Designing a minibinder against G/U mismatch-specific DNA glycosylase

G/U mismatch-specific DNA glycosylase is a repair enzyme that removes uracil mispaired with guanine in DNA.

The target sequence is: MDQQTEITEQPSGLAEILAPGLSVVFCGLNPALTAHRDGHNFSNRSNRFWRVLHLAGFTPRLLRAEEEREMLDFGLGLTSAVSHPTKSANELTKQDYITAAPVLEEKIRRLAPGNLAFLGKAAYAAISLRPQIEWGRQPDAFAGADVWVLPNPSGLNRAFDLARLTEHYREMKLAVDGSTVADG

The starting binder, a 65-residue helical miniprotein, is: MTRIEYYRKQIEFLREQEKLAERKRANPGATEEERRKYDENFQRIRDARRVYEAHLKAAEEEARQ

Modelled complex:
Amino acid sequence: MDQQTEITEQPSGLAEILAPGLSVVFCGLNPALTAHRDGHNFSNRSNRFWRVLHLAGFTPRLLRAEEEREMLDFGLGLTSAVSHPTKSANELTKQDYITAAPVLEEKIRRLAPGNLAFLGKAAYAAISLRPQIEWGRQPDAFAGADVWVLPNPSGLNRAFDLARLTEHYREMKLAVDGSTVADG
Amino acid sequence: MTRIEYYRKQIEFLREQEKLAERKRANPGATEEERRKYDENFQRIRDARRVYEAHLKAAEEEARQ
């Protein structure tokens, strides 16, 4: 079984959505893969990120890409595993993720979110030195944050229809909402 | 895997990548644009390795208490 192609469109650079103490920071692959020329994350029409956040209960309504900074009002943020742009996800290598990981680690340690969610397996597989990653909560923290690996919300990810995608994101949402009670 | 073991493995990987990047940087057949990209890649690898080494040192200090 070869590695799933975690491809998104090839947009230009974009801003991160971060603040201290967020409940969840979502971590895409890199800016060029998560942005389009209008400068907003997940703005291409085939990406299901905003819809799945709403359906899973992370946001109380469907956010438009131009409203992306409202994520902060709901305790949510967005960053990328790799800071330099590429034309496609297939150009990203294990080295790319590993060389970028210290920047991500410093950022997460400083901002101290409760949870860090990688969108797809590729970045965390490289960073964790584990080529076989299960979906969901991971056993080890990253820079003090609990780690989740969720399916890539790209419409190109045919392994997950919207319902299955939503199930994984909802599982995380429920765990995050009840973390102090459920985890005890 | 302990944090110390983790940082050591990442440093080992980056040292190997650093050797490969140095060879590409030294290749006399590269165009000027390719050389710029190779130099940037080499510096990125070296910078990342140094950060991991700092993290390793900190983790080792914490383990000694």
């Amino acid at each position: 079984m070869d590695q799933q192609t975690e491809i998104t469109e090839q947009p230009s650079g974009l801003a991160e959505i971060l603040a201290p103490g967020l409940s969840v920071v979502f971590c895409g692959l890199n800016p060029a893969l998560t942005a389009h020329r209008d400068g907003h994350n997940f703005s291409n029409r085939s990406n299901r990120f905003w819809r799945v956040l709403h359906l899973a209960g992370f946001t109380p309504r469907l956010l438009r890409a131009e409203e992306e900074r409202e994520m902060l009002d709901f305790g949510l943020g967005l960053t990328s595993a790799v800071s330099h742009p590429t034309k496609s996800a297939n150009e990203l290598t294990k080295q790319d993720y590993i060389t970028a990981a210290p920047v991500l680690e410093e950022k997460i340690r400083r901002l101290a979110p409760g949870n860090l969610a990688f969108l797809g397996k590729a970045a965390y597989a490289a960073i964790s030195l584990r080529p076989q990653i299960e979906w969901g909560r991971q056993p080890d923290a990253f820079a003090g944050a609990d780690v989740w690996v969720l399916p890539n919300p790209s419409g190109l990810n045919r392994a997950f229809d919207l319902a299955r995608l939503t199930e994984h994101y909802r599982e995380m949402k429920l765990a995050v909402d009840g973390s102090t009670v459920a985890d005890g | 895997m302990t944090r110390i073991e983790y940082y050591r493995k990442q440093i080992e990987f980056l040292r190997e990548q650093e050797k490969l990047a140095e060879r590409k940087r030294a290749n006399p057949g590269a165009t000027e644009e390719e050389r710029r990209k190779y130099d940037e890649n080499f510096q990125r690898i070296r910078d990342a390795r140094r950060v991991y080494e700092a993290h390793l040192k900190a983790a080792e200090e914490e383990a000694r208490q």

The site lies along a target helix running through Lys94, Gln95, Ile98, Thr99, Ala101, Pro102, Glu105, Glu106 and Arg109. Beside it are the stretch from Ile127 to Arg130 and a loop carrying Asp140 and Phe142.

Every structure here, and every verdict on binding, comes from computation rather than experiment. Each mutant is built from the best design so far, called the reference, and compared with it. The first reference is the starting binder, which the modelling cannot place reliably on the target.

1. Would F13M disrupt binding to the target? Yes, binding is predicted to weaken. The mutation trades an aromatic ring in the binder's first helix for a flexible chain. Neither version has a dependable position on the target, so no contact explains the drop. Phe13 stays.

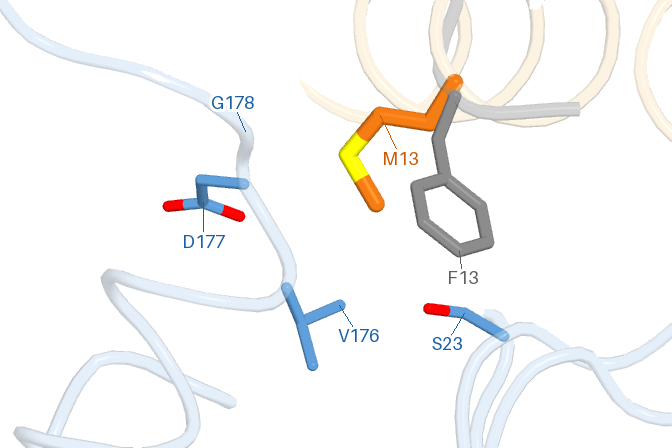
F13M near target Ser23, Val176, Asp177 and Gly178, with the old binder laid onto the new pose, the old side chain gray, the new one orange and target residues blue. Here and below, any dashes link polar atoms that lie close in one sampled model; only those that persist from model to model count as bonds in the text.

2. Does the A48K mutant hold on to the target more tightly? Seemingly not; its predicted grip loosens. A long, charged side chain replaces a methyl group in the binder's second helix. The binder's placement is still uncertain, so the cause is too, and Ala48 is kept.

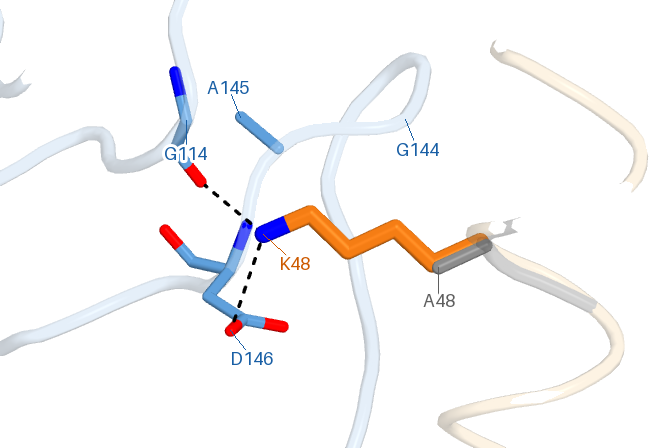
A48K near target Gly114, Gly144, Ala145 and Asp146, with the old binder laid onto the new pose.

3. Is binding lower or higher after H55F? Higher, by prediction. The binder now settles into a defined position, with Phe55 of its second helix resting against the target's Pro102 and Glu105. A nonpolar ring probably suits the proline and the glutamate's carbon stem better than polar histidine does. This mutant becomes the reference.

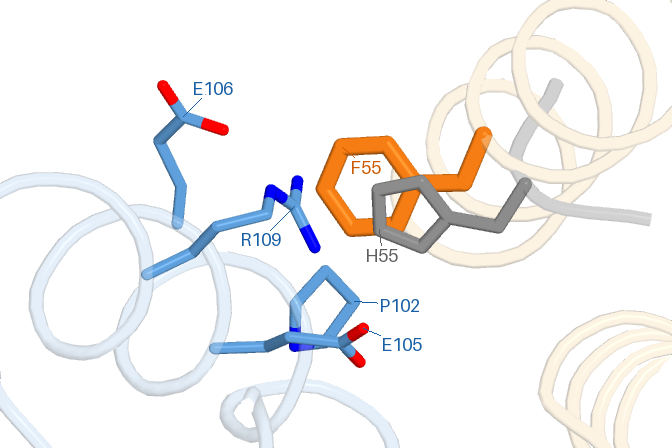
H55F with target Pro102, Glu105, Glu106 and Arg109.

4. Is it true that the L14R mutant and the reference bind about equally? No, the mutant is predicted to bind far worse. Leu14, in the first helix, lies against the target's Ile98, and with arginine the binder no longer docks convincingly. A charge is probably a poor partner for that hydrophobic side chain. Leu14 remains.

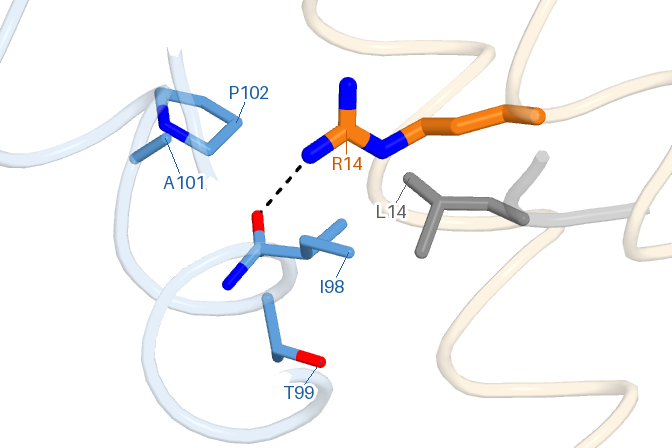
L14R with target Ile98, Thr99, Ala101 and Pro102.

5. Would I45H disrupt binding? Yes, modelled binding falls sharply. Ile45, in the second helix, leans on the target's Gln95, while the histidine mutant has no reliable placement. Although glutamine has a polar tip, this spot seems to prefer an aliphatic partner. The reference keeps Ile45.

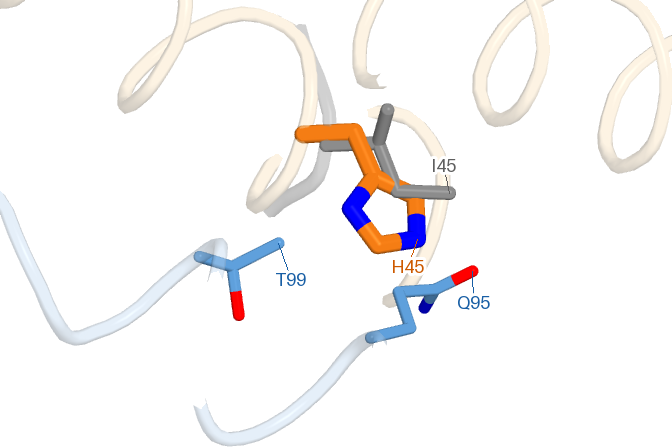
I45H with target Gln95 and Thr99, the mutant laid onto the earlier design's pose.

6. Does a mutant with both Y6F and F55H hold on more tightly? Seemingly not; its predicted grip is much looser. Tyr6, in the first helix, loses the hydroxyl that hydrogen-bonds to the backbone of target Ile127, and Phe55 no longer covers Pro102 and Glu105. The docking becomes uncertain. Undoing H55F might be enough to cause this, so the hydroxyl's worth is unclear. Both mutations are dropped.

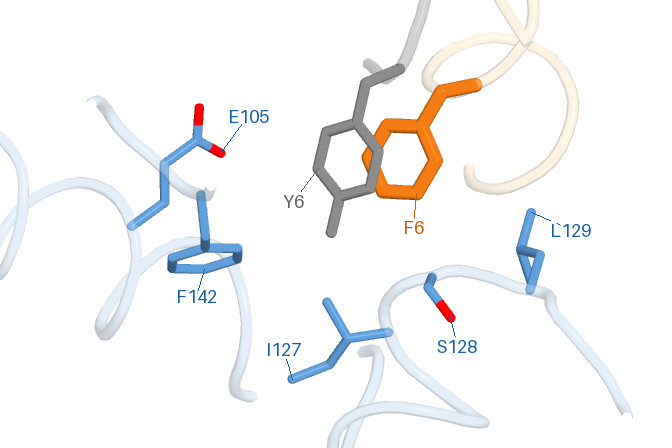
Y6F with target Glu105, Ile127, Ser128, Leu129 and Phe142.

7. Is binding lower or higher after Y6R? Much higher, the modelling says. In place of tyrosine's hydrogen bond to Ile127, Arg6 forms a salt bridge with the target's Glu105 and lies against Phe142. Arginine's reach and charge seem well matched to an acid with an aromatic neighbor. The binder's Gln10 and Tyr52 also come against target Ile98, and Tyr52 hydrogen-bonds to its backbone. This is the new reference.

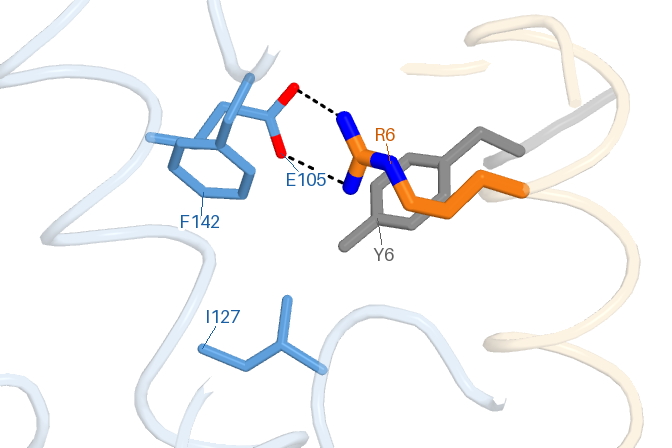
Y6R with target Glu105, Ile127 and Phe142.

8. Do the reference and a mutant carrying F13Y and V51A bind about equally? No, the mutant is expected to bind better. Tyr13 covers the target's Lys94, Gln95 and Ile98 as phenylalanine did, and Ala51, in the second helix, still meets Pro102. The binder's Gln17 takes over from Asn41 in hydrogen-bonding to Gln95, while Gln10 leaves Ile98. Neither mutation can be credited alone, and both are carried forward.

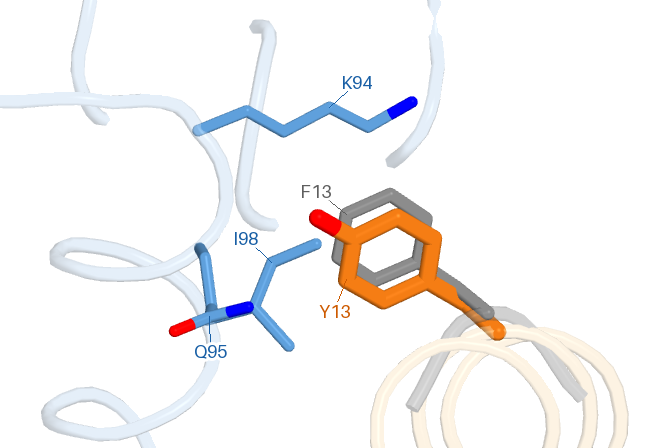
F13Y with target Lys94, Gln95 and Ile98.

9. Would L14A together with N41Q disrupt binding? Yes, predicted binding declines. Alanine does not keep leucine's contact with target Ile98, and position 41, in the second helix, only grazes Gln95 with either amide. The binder's Ile45 picks up target Thr99, but that does not compensate. The lost leucine is the likelier cause, though the pair cannot be separated. Neither is kept.

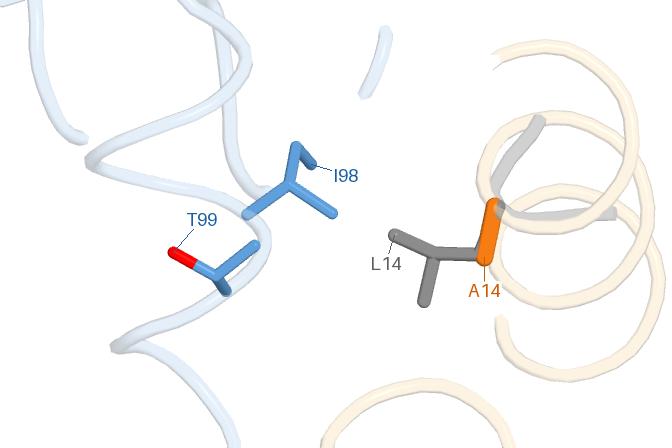
L14A with target Ile98 and Thr99.

10. Does combining Y13W and I45H give a tighter hold? Seemingly not; the computed grip loosens greatly. Tyr13 had covered the target's Lys94, Gln95 and Ile98, and Ile45 had met Gln95, but the mutant has no trustworthy position. Since I45H was already very costly alone, this says little about tryptophan. The reference stands.

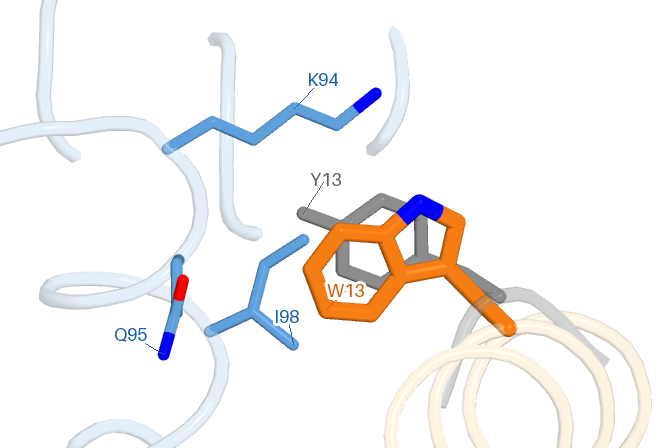
Y13W with target Lys94, Gln95 and Ile98.

11. Is binding lower or higher after N41D and A48G? Far lower, by prediction. Asp41 loses even asparagine's faint touch on target Gln95. Ala48 sat against Thr99, whereas glycine only brushes Thr99 and Pro102. The binder also loses Gln17's hydrogen bond to Gln95 and Arg44's contact with Thr99. Glycine may leave a gap and loosen the helix, but aspartate could share the blame. Both are discarded.

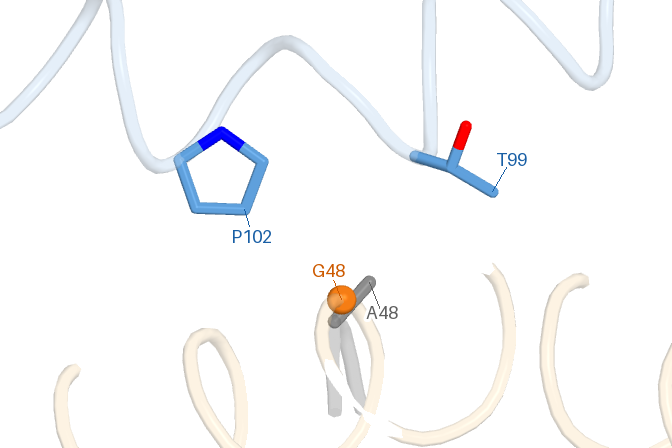
A48G with target Thr99 and Pro102.

12. Is it true that the I45L mutant binds about as well as the reference? No, it is predicted to bind worse. Leucine keeps the contact with target Gln95 and adds Thr99, and the binder's Asn41 regains its hydrogen bond to Gln95. However, Tyr13 stops resting on Gln95. Leucine's different branching may disturb the fit around that residue, so Ile45 stays.

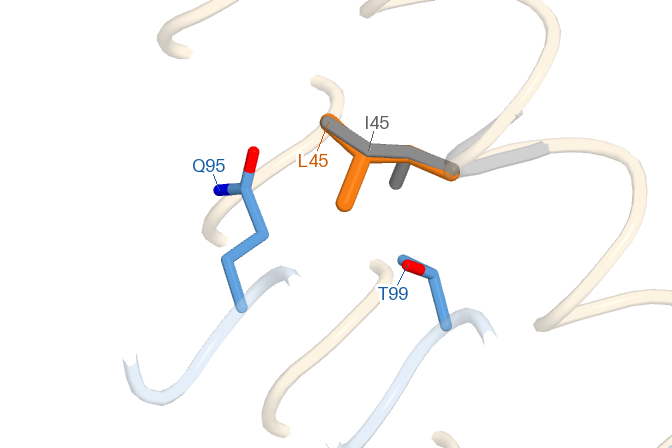
I45L with target Gln95 and Thr99.

13. Would N41E disrupt binding? No, modelled binding looks undisturbed. Glutamate, like asparagine, only skims the target's Gln95, which suggests that position 41 is peripheral. The binder's Arg44 slips off target Thr99 at no evident cost. With nothing gained, the reference keeps Asn41.

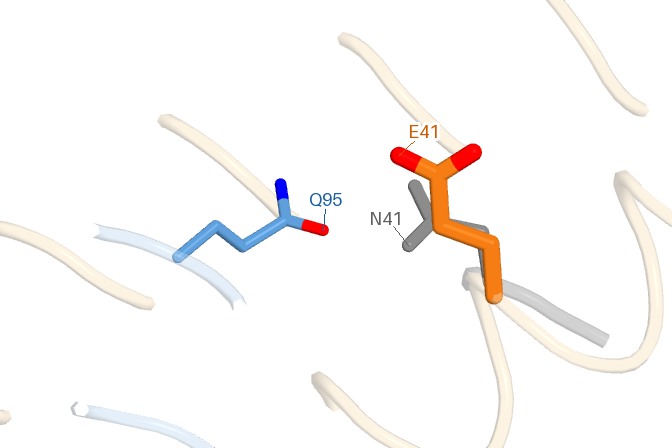
N41E with target Gln95.

14. Does the A51T mutant hold on more tightly? Seemingly not; its predicted grip is far weaker. Both residues sit against the target's Pro102, so the contacts do not explain the loss. Similarly sized valine occupied this position in earlier references, which hints that threonine's hydroxyl is unwelcome beside the nonpolar proline ring. Ala51 is retained.

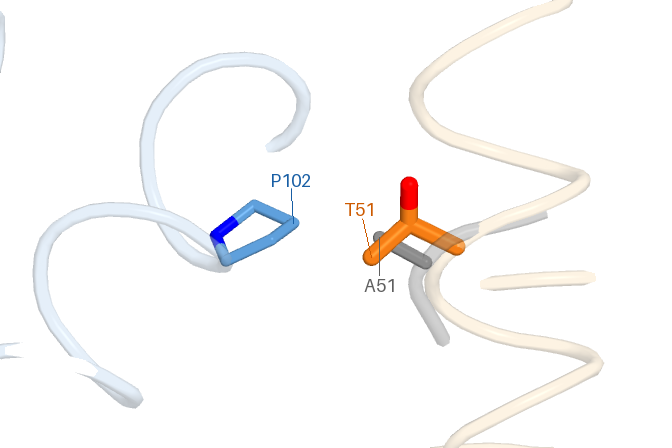
A51T with target Pro102.

15. Is binding lower or higher after Y52H? Much lower, in the prediction. Tyr52, in the second helix, lies across the target's Ile98 and Pro102 and hydrogen-bonds to the Ile98 backbone. With histidine, the binder has no clear footing. The smaller, more polar ring probably covers this hydrophobic patch poorly, and the mutation is dropped.

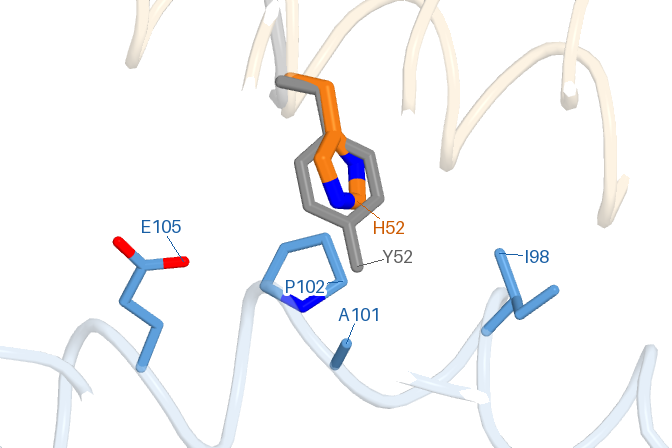
Y52H with target Ile98, Ala101, Pro102 and Glu105.

16. Are the I45R mutant and the reference about equal as binders? No, the mutant is expected to bind far worse. Isoleucine's contact with target Gln95 gives way to an uncertain docking, as it did with histidine. The position apparently has little tolerance for bulky polar groups. Ile45 stays.

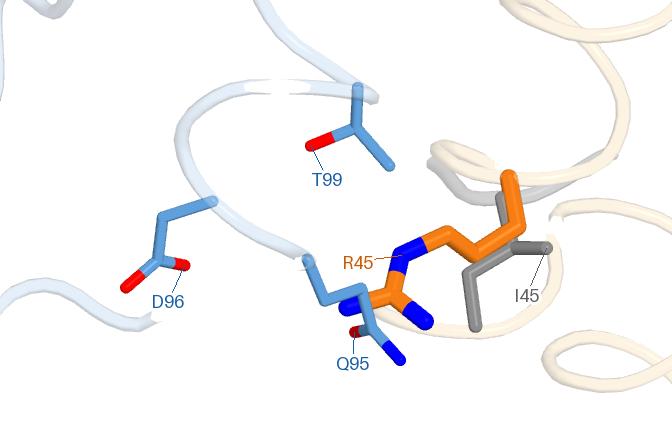
I45R with target Gln95, Asp96 and Thr99, the mutant laid onto the earlier design's pose.

17. Would R44F disrupt binding? Yes, predicted binding drops steeply. Arg44, in the second helix, rests on the target's Thr99, while phenylalanine meets His84 instead. The hydrogen bond to target Gln95 passes from the binder's Gln17 to Asn41. Losing the Thr99 contact was harmless with N41E, so the ring may be pulling the interface out of register. Arg44 is kept.

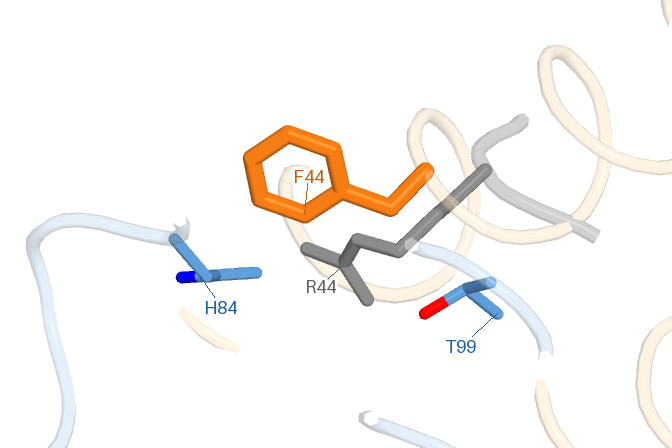
R44F with target His84 and Thr99.

18. Does the Y52F mutant hold on more tightly? Seemingly yes; its predicted grip improves. Without the hydroxyl, the hydrogen bond to the target's Ile98 backbone is gone, and the ring moves from Ile98 and Pro102 to Ala101 and Pro102. Together with Y52H, this suggests that nonpolar coverage matters more here than the hydrogen bond. This mutant becomes the reference.

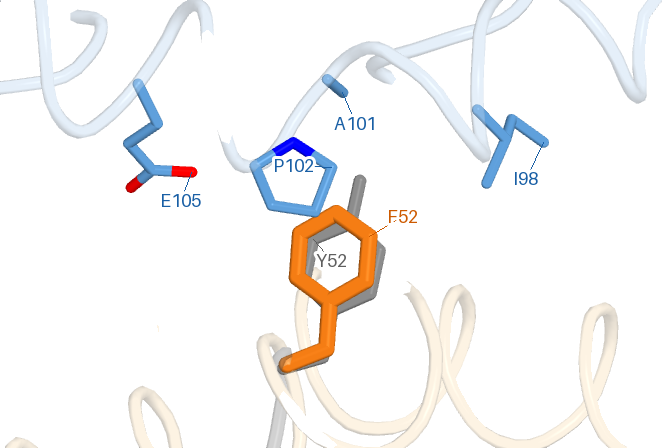
Y52F with target Ile98, Ala101, Pro102 and Glu105.

The best design overall carries Y6R, F13Y, V51A, Y52F and H55F. It has a confidently modelled interface and is predicted to bind far better than the starting binder.

Its sequence is: MTRIERYRKQIEYLREQEKLAERKRANPGATEEERRKYDENFQRIRDARRAFEAFLKAAEEEARQ

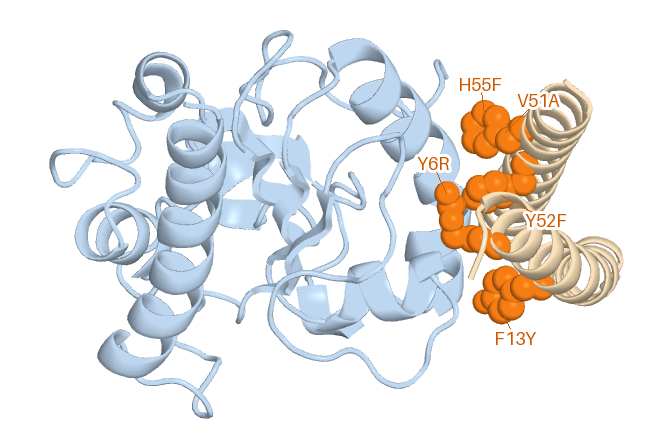
The whole final complex, with the target pale blue, the binder pale orange and the side chains that differ from the start as orange spheres.

The predictions favor a binder that covers the target's nonpolar strip of Ile98, Ala101 and Pro102 and pairs a positive charge with Glu105. On the binder's first helix, that means arginine at position 6 for Glu105 and Phe142, an aromatic ring at 13 over Lys94, Gln95 and Ile98, and leucine at 14 against Ile98. Hydrogen bonds line this face in the final model: the binder's Tyr7 reaches Glu105, Gln10 the Ile127 backbone, Tyr13 the Gln95 backbone and Gln17 Gln95, while the Met1 backbone meets Asp140.

On the second helix, the predictions favor phenylalanines at 52 and 55 around the target's Pro102, isoleucine at 45 against Gln95, and arginine at 44 beside Thr99. Alanine serves at 48 and 51, facing Thr99 and Pro102, and position 41 has some latitude. They weigh against the polar or charged replacements tried at 14, 45, 51 and 52, histidine at 55, phenylalanine at 44 and, less certainly, lysine or glycine at 48. Side-chain fit appears to matter more than added contacts: leucine at 45 touches more of the target yet is predicted to bind worse, while phenylalanine at 52 gives up a hydrogen bond and is predicted to bind better.